Minibinder variants against the gliding motility lipoprotein GldH

The target is the gliding motility lipoprotein GldH from Bacteroidales.

Target sequence: MRRHTCNLIAIAATMLIMWACGGNDVTYCEFRQLSADGWAYGDTIGFPTTNMTDSIADGHLVVSLRHNNGYPYSNIWLELTRTGNDGTTVRDTVNCVLADLYGRWKGQGFGASYQFSDTLPNAVRLLRGDSITVRHIMRTDTITDIEHLGIMLVP

Starting binder sequence: SGYDYDFIQFRMEEVRIDGKRYSRQEVYLKSEDDPDDEETYEFYIDLDDEDDEEERDRLERVLERLQ

Folding the sequences together gives this model.
């Protein structure tokens, strides 16, 4: 293994991207950085599909998020909305349990943060051009300490 | 039959009481069918002595009320 400081930094950055979007079977993968000012109840986060390699992909949606130790809840409720080009809309609600009853984070630690993923149970067909949006539905106006949010599709 | 709620939110905070560490768990429950039907519970889970199961068991009983 070659040991160069620049190579280690580039490998770590590449491995972070590959860890989040890596895997031979991932057919859609988009991440969005959330504002350090927080994620307001009314803020919907968009995940465009216009750059999908294939025009159609089948599989299971995976919700991924990264949070730090400051996140004050042990769970987060998300609403995922998919809208087809014909205007047909499907909504899913997901309760992401991020910590156990003792407050121990379930996500994989990375520096000062934790990467969590949850695979939704129902298979979906994603078409290039479909709209995917995510909002939180917690009982609070603004959520802090969620650093980014990702949507993946795996077979 | 025993399901009253379909939303749960856990606010947690580590606190020290008399030198011992606890996870303060504030649990909010809500029913979509009756928006005025909401409850909040507070539990203190001992982080230095996990053999104290009373608070954990009470929290687990509250969780049985979820769908």
């Amino acid at each position: 293994m070659r040991r160069h400081t620049c190579n280690l930094i580039a490998i770590a950055a590449t491995m972070l991207i590959m860890w989040a979007c890596g895997g031979n079977d991932v057919t859609y993968c988009e991440f969005r950085q959330l504002s350090a000012d927080g994620w307001a109840y009314g803020d919907t986060i968009g995940f465009p599909t216009t750059n999908m390699t294939d025009s159609i992909a089948d599989g299971h949606l995976v919700v991924s998020l990264r949070h730090n130790n400051g996140y004050p809840y042990s769970n987060i409720w998300l609403e995922l909305t998919r809208t087809g080009n014909d205007g047909t809309t499907v909504r899913d609600t997901v309760n992401c349990v991020l910590a156990d009853l003792y407050g121990r984070w379930k996500g994989q630690g990375f520096g000062a943060s934790y990467q969590f993923s949850d695979t939704l149970p129902n298979a979906v067909r994603l078409l290039r051009g479909d709209s995917i949006t995510v909002r939180h539905i917690m009982r609070t106006d603004t959520i802090t300490d969620i650093e980014h949010l990702g949507i993946m599709l795996v077979p | 039959s025993g399901y009253d709620y379909d939303f749960i939110q856990f606010r947690m905070e580590e606190v020290r009481i008399d030198g011992k560490r606890y996870s303060r768990q504030e649990v909010y429950l809500k029913s979509e069918d009756d928006p005025d039907d909401e409850e909040t519970y507070e539990f203190y889970i001992d982080l230095d002595d996990e053999d104290d199961e009373e608070e954990r068991d009470r929290l687990e009983r509250v969780l049985e009320r979820l769908q």

All structures and outcomes here are computational predictions, not laboratory measurements.

1. Phe7Met, in the binder's first strand, ranks far worse than the starting design, which serves as the first parent. Phe7 rests against target Trp77 and Met138, whereas the methionine candidate cannot be placed on the target with confidence. A flexible chain is probably a poor substitute for a flat, rigid ring beside the tryptophan.

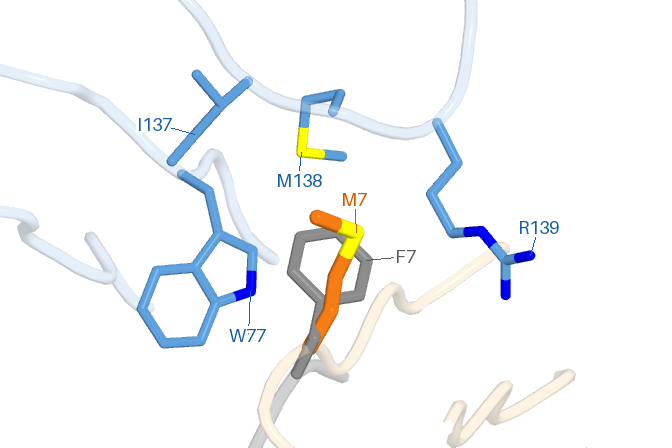
Phe7Met near target Trp77, Ile137, Met138 and Arg139, with the old side chain in gray, the new one in orange and target residues in blue. In every panel, a dashed line is a polar contact in that particular model; the text follows the consensus of the predictions, so the two can differ.

2. Phe7Leu also comes out far behind in the prediction. Again no reliable arrangement of the complex emerges, so there are no new contacts to compare. Leucine and methionine are both hydrophobic, which suggests that the surface at target Trp77 calls for the size or shape of an aromatic ring as well. Phe7 stays.

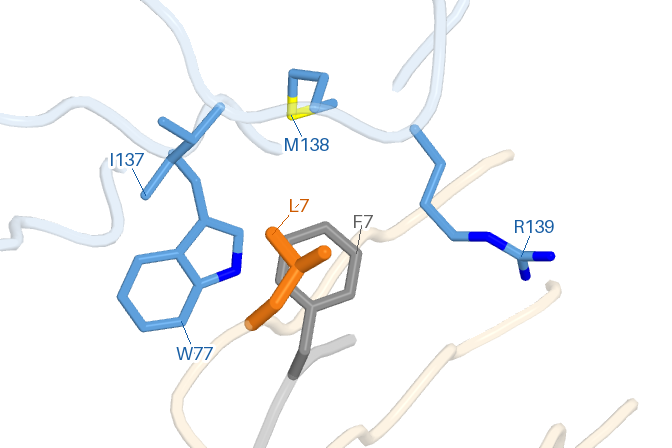
Phe7Leu beside target Trp77, Ile137, Met138 and Arg139.

3. Lys30Tyr, in the second strand, ranks far better and becomes the parent. The lysine has no steady partner on the target, but the tyrosine hydrogen-bonds to the backbone of target Ile137 and lies against Met138 and Arg139. A neutral ring with a hydroxyl plausibly suits this loop better than a positive charge near an arginine. Elsewhere, binder Arg11, Ser23 and Ser31 gain contacts with target Pro72, Leu101 and Arg139, respectively, while binder Phe7 leaves target Met138 and binder Tyr28 leaves target Arg139.

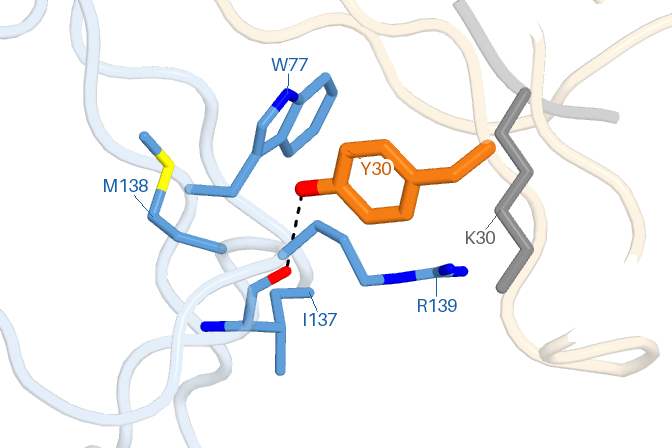
Lys30Tyr with target Trp77, Ile137, Met138 and Arg139.

4. Ile8Tyr, in the first strand, puts the candidate far behind the new parent. Position 8 keeps its backbone hydrogen bonds to target Asn75 and Trp77, and the tyrosine adds packing against both, plus a hydrogen bond to target Asn95. Binder Arg11 and Ser23, however, lose their contacts with target Pro72 and Leu101. These mixed changes do not readily explain so large a drop.

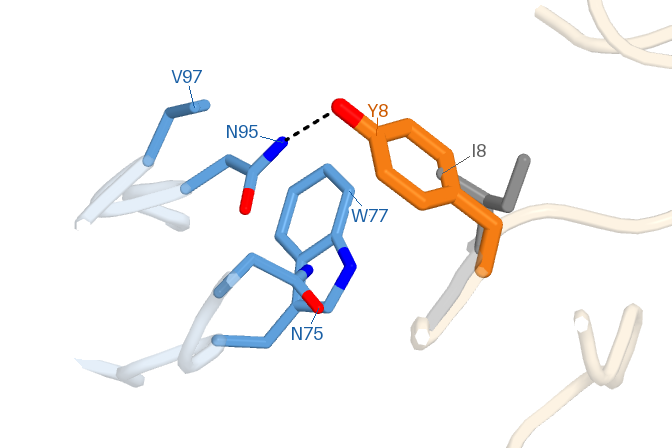
Ile8Tyr among target Asn75, Trp77, Asn95 and Val97.

5. Ser23Val and Tyr30Lys in the second strand, combined with Glu38Asp in a loop, rank far worse. In the parent, Ser23 hydrogen-bonds to the backbone of target Leu101, Tyr30 engages target Ile137 to Arg139, and Glu38 forms a salt bridge with that arginine. The candidate has no dependable docked position. Undoing the favorable tyrosine is a likely contributor, but the three effects cannot be separated.

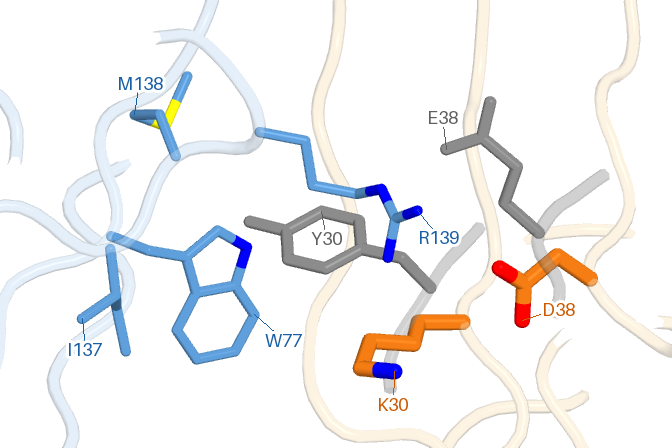
Tyr30Lys and Glu38Asp with target Trp77, Ile137, Met138 and Arg139.

6. With Gln9Tyr in the first strand, the candidate falls far behind. Gln9 lies against target Met138 and Arg139 and hydrogen-bonds to the Arg139 backbone. The tyrosine keeps that packing and reaches target Trp77, but bonds instead to the backbone of target Ile137. Binder Tyr30 loses its own bond there and its contact with Met138, and binder Ser31 loses its bond to Arg139. The two tyrosines appear to compete for one site.

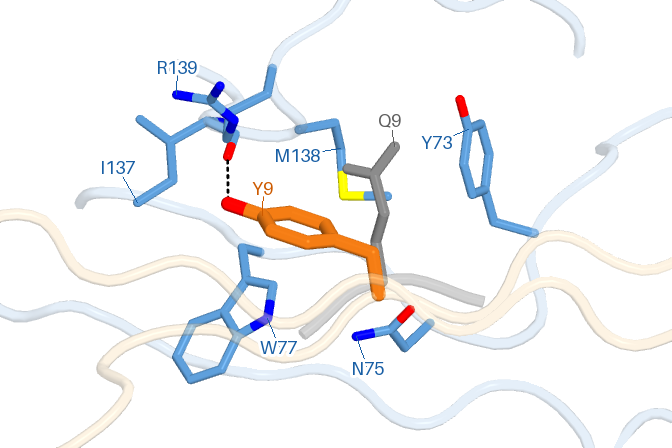
Gln9Tyr amid target Tyr73, Asn75, Trp77, Ile137, Met138 and Arg139.

7. Met12Arg, further along the first strand, ranks about level with the parent and is not kept. Met12 pairs its backbone with that of target Pro72 and nestles among target Tyr73, Ser74, Ala99, Gly103 and Trp105. Arginine preserves the pairing and much of the packing, gives up Ala99 and hydrogen-bonds to the Gly103 backbone. Its long aliphatic stem may stand in for methionine while its tip finds a polar partner.

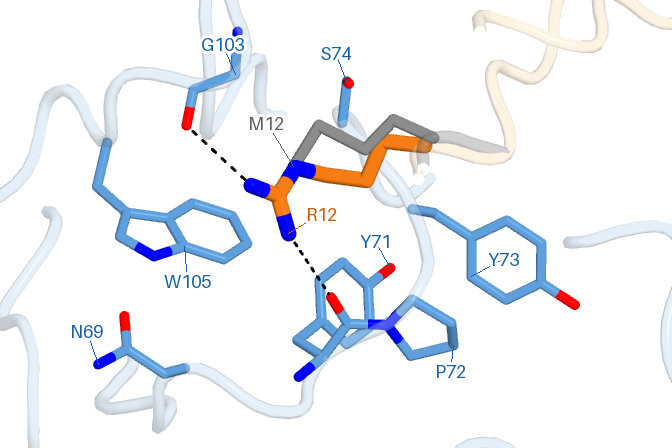
Met12Arg with target Asn69, Tyr71, Pro72, Tyr73, Ser74, Gly103 and Trp105.

8. The loop mutations Glu32Asp and Glu38Ala, together with Leu59Met in the helix, come out far behind. All three positions lose steady contact with the target. The salt bridges from Glu32 to target Arg135 and from Glu38 to target Arg139 disappear, as does the packing of Leu59 against target Leu101. Any relief of repulsion between Glu32 and nearby target Glu79 seems too small to compensate, though no single mutation can be assigned the loss.

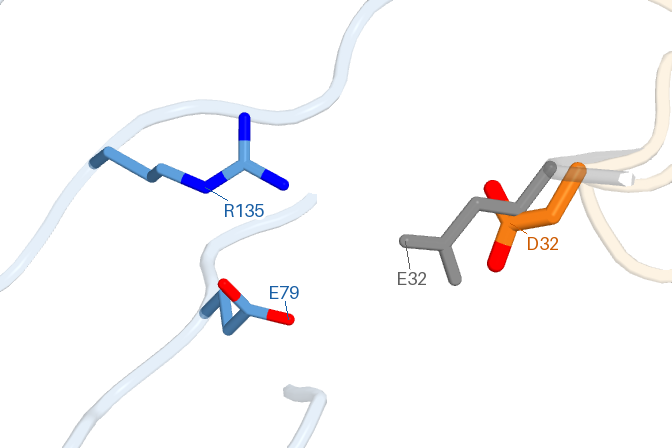
Glu32Asp near target Glu79 and Arg135.

9. Glu50Asp, in the loop before the helix, ranks worse. Glu50 lies against target Tyr102 and forms a salt bridge with target Arg104. Aspartate only grazes Tyr102 and makes no bridge, and binder Arg56 also loses its hydrogen bond to that tyrosine. Since the charge is unchanged, the extra methylene of glutamate probably supplies necessary reach.

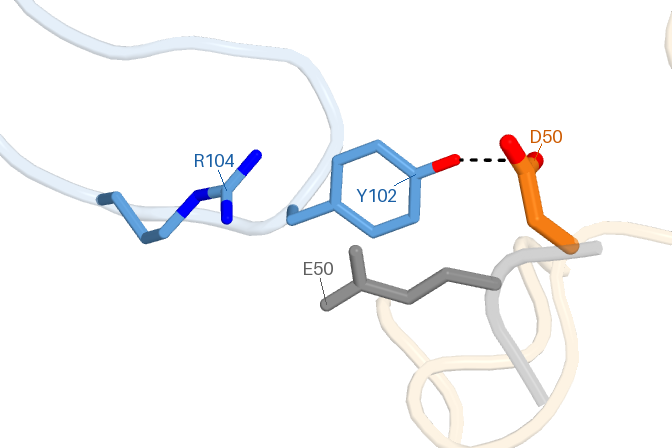
Glu50Asp beside target Tyr102 and Arg104.

10. Phe10Val, in the first strand, comes out ahead in the prediction and joins Tyr30 in the parent. The backbone hydrogen bonds to target Ser74 and Asn75 persist, while side-chain packing shifts from target Leu101 to Ser74. In the binder's helix, Glu60 now meets target Leu101 and Arg56 settles against target Tyr102. Binder Ser23 and Gln25 lose their bonds to Leu101, and Tyr30 loses contact with target Met138. A small, beta-branched residue may favor the strand conformation and leave the helix more room against the target loop.

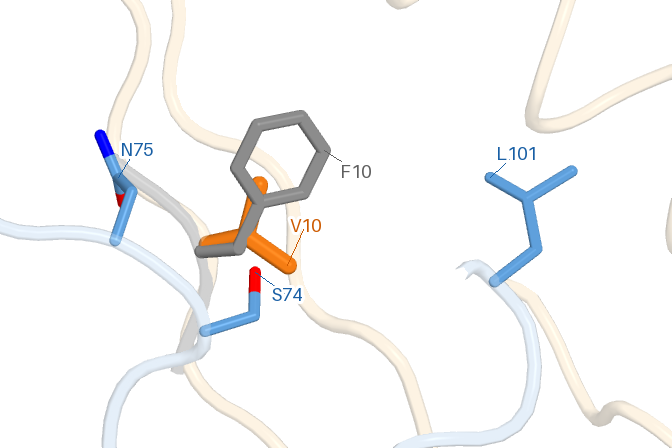
Phe10Val with target Ser74, Asn75 and Leu101.

11. Met12Tyr ranks far worse than this parent. The backbone pairing with target Pro72 survives, but the ring lies against target Tyr102 and Gly103, abandoning Tyr73, Ser74, Ala99 and Trp105. Binder Arg56 also stops packing against Tyr102. Given that the long, flexible arginine is tolerated in an earlier parent, the difficulty is probably the width and rigidity of the ring.

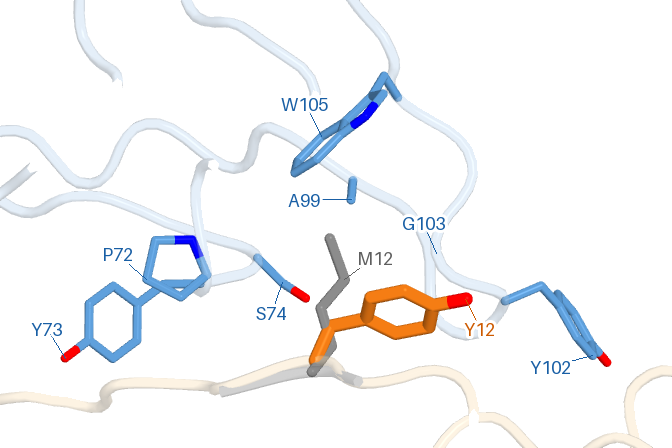
Met12Tyr among target Pro72, Tyr73, Ser74, Ala99, Tyr102, Gly103 and Trp105.

12. A candidate carrying Val10Ile, Leu47Pro and Arg56Lys comes out behind. Isoleucine reproduces the contacts of valine, so the visible losses center on target Tyr102. Proline in the binder loop scarcely reaches the ring that Leu47 rests against, and lysine in the helix keeps target Leu101 but neither packs against Tyr102 nor bonds to it. Poorer coverage of this tyrosine is a plausible cause, although no mutation is tested alone.

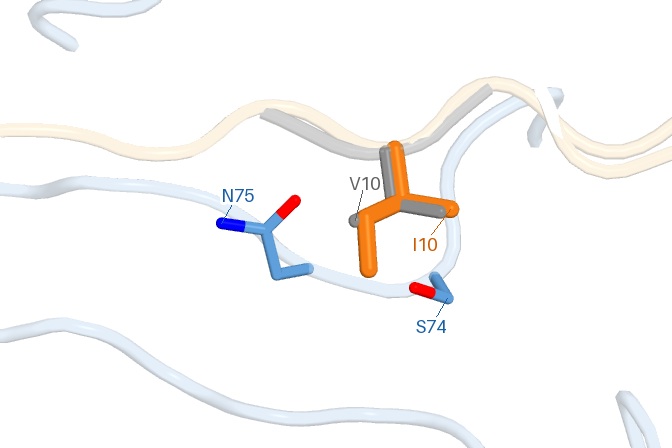
Val10Ile next to target Ser74 and Asn75.

13. Leu59Ile leaves the ranking essentially unchanged, and the parent keeps leucine. Both isomers reach from the helix to target Leu101, suggesting some latitude in the shape of this hydrophobic contact. Binder Gln25 regains its bond to the Leu101 backbone, while binder Arg56 and Glu60 lose packing against target Tyr102 and Leu101, respectively.

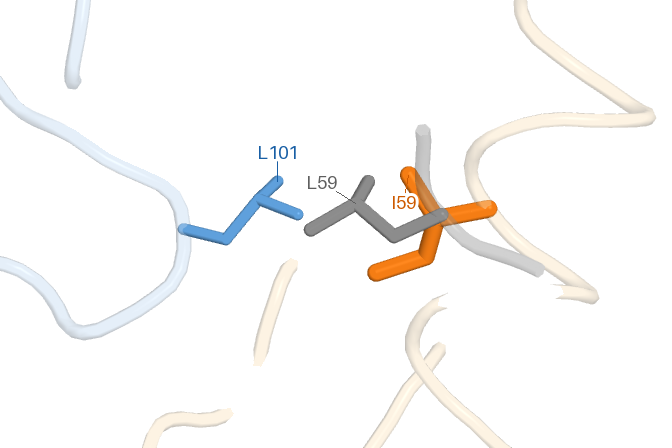
Leu59Ile beside target Leu101.

14. Leu66Val, near the end of the helix, ranks about the same and is not carried forward. Leucine only brushes target Trp77, and valine has no steady contact, consistent with a peripheral position that contributes little to the interface.

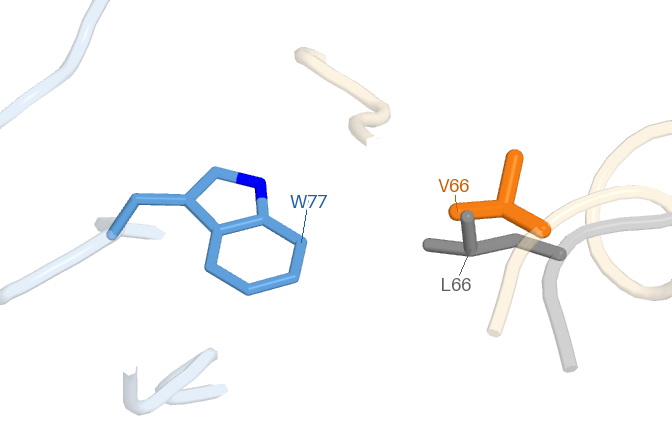
Leu66Val with target Trp77.

15. Pro35Glu, Glu38Asp and Arg56Val together finish about level with the parent, which is retained. In the binder loop, position 35 loses a marginal contact with target Arg139 and position 38 loses its salt bridge to it. Val56 still packs against target Leu101 and Tyr102 but cannot make the hydrogen bond to the latter. These polar contacts seem dispensable here, although new contacts from binder Phe7 to Arg139 and from binder Gln25 to Leu101 may offset their loss.

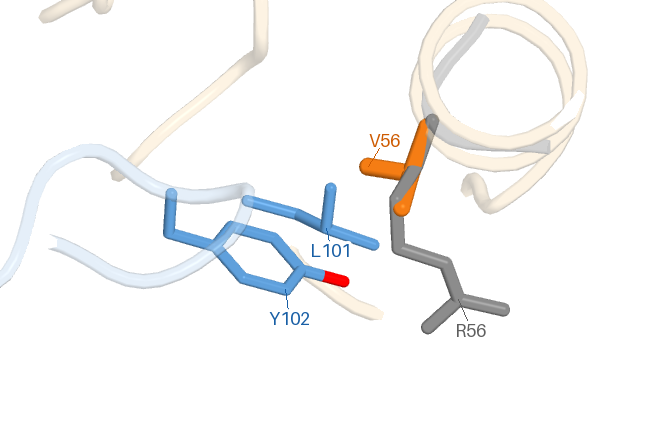
Arg56Val near target Leu101 and Tyr102.

16. Ile8Tyr, Met12Ile and Ser31Asn jointly rank better, and all three are kept. Tyr8 retains its backbone bonds, lies against target Asn75 and hydrogen-bonds to target Asn95. Ile12 holds the pairing with target Pro72 and the packing against Tyr73, Ser74 and Trp105, but not Ala99 or Gly103. In the binder loop, Asn31 makes a backbone hydrogen bond to target Arg139, which serine only skims in the parent. Binder Ser23 and Gln25 also bond to the backbones of target Tyr102 and Leu101, and Tyr30 regains target Met138. No one mutation can take the credit. Because Ile8Tyr alone ranks far worse in candidate 4, its effect may depend on its neighbors, including Val10 and Ile12.

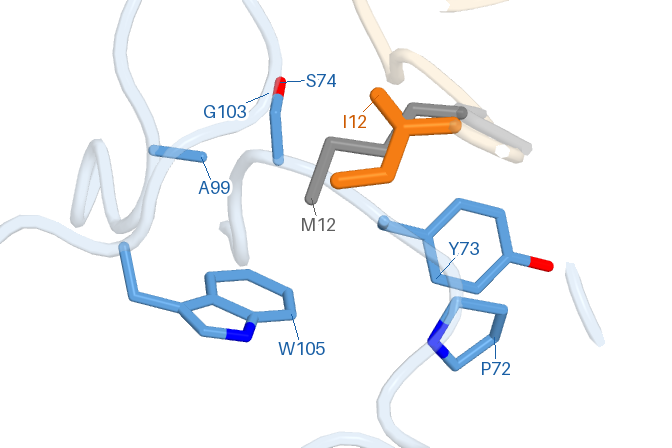
Met12Ile among target Pro72, Tyr73, Ser74, Ala99, Gly103 and Trp105.

Candidate 16 is the best design overall. It carries Ile8Tyr, Phe10Val, Met12Ile, Lys30Tyr and Ser31Asn, ranks far better than the starting design, and has a confidently predicted interface.

Final binder sequence: SGYDYDFYQVRIEEVRIDGKRYSRQEVYLYNEDDPDDEETYEFYIDLDDEDDEEERDRLERVLERLQ

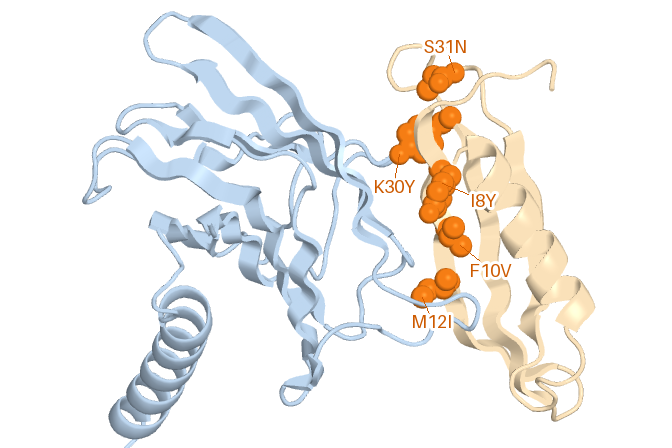
The final complex, with the target in pale blue, the binder in pale orange and the side chains that differ from the start as orange spheres.

Against GldH, the predictions favor a binder strand whose backbone at positions 8, 10 and 12 hydrogen-bonds to target Pro72, Ser74, Asn75 and Trp77. Along it, they prefer phenylalanine at 7 against Trp77, glutamine at 9 and the compact valine at 10. Position 12 accepts a nonaromatic side chain that reaches target Tyr73, Ser74 and Trp105. Tyrosine at 8 comes out ahead only in the company of Val10, Ile12 and Asn31.

Two further patches complete the modelled interface. Target Ile137 to Arg139 is best met by tyrosine at binder position 30, with glutamates at 32 and 38 pairing with target Arg135 and Arg139, although the second bridge appears expendable. Target Leu101 and Tyr102 favor nonpolar packing from binder positions 45, 47, 56 and 59, supported by a glutamate at 50 long enough to reach target Arg104. The predictions argue against methionine or leucine at binder position 7, tyrosine at 9 or 12, lysine at 30 and aspartate at 50.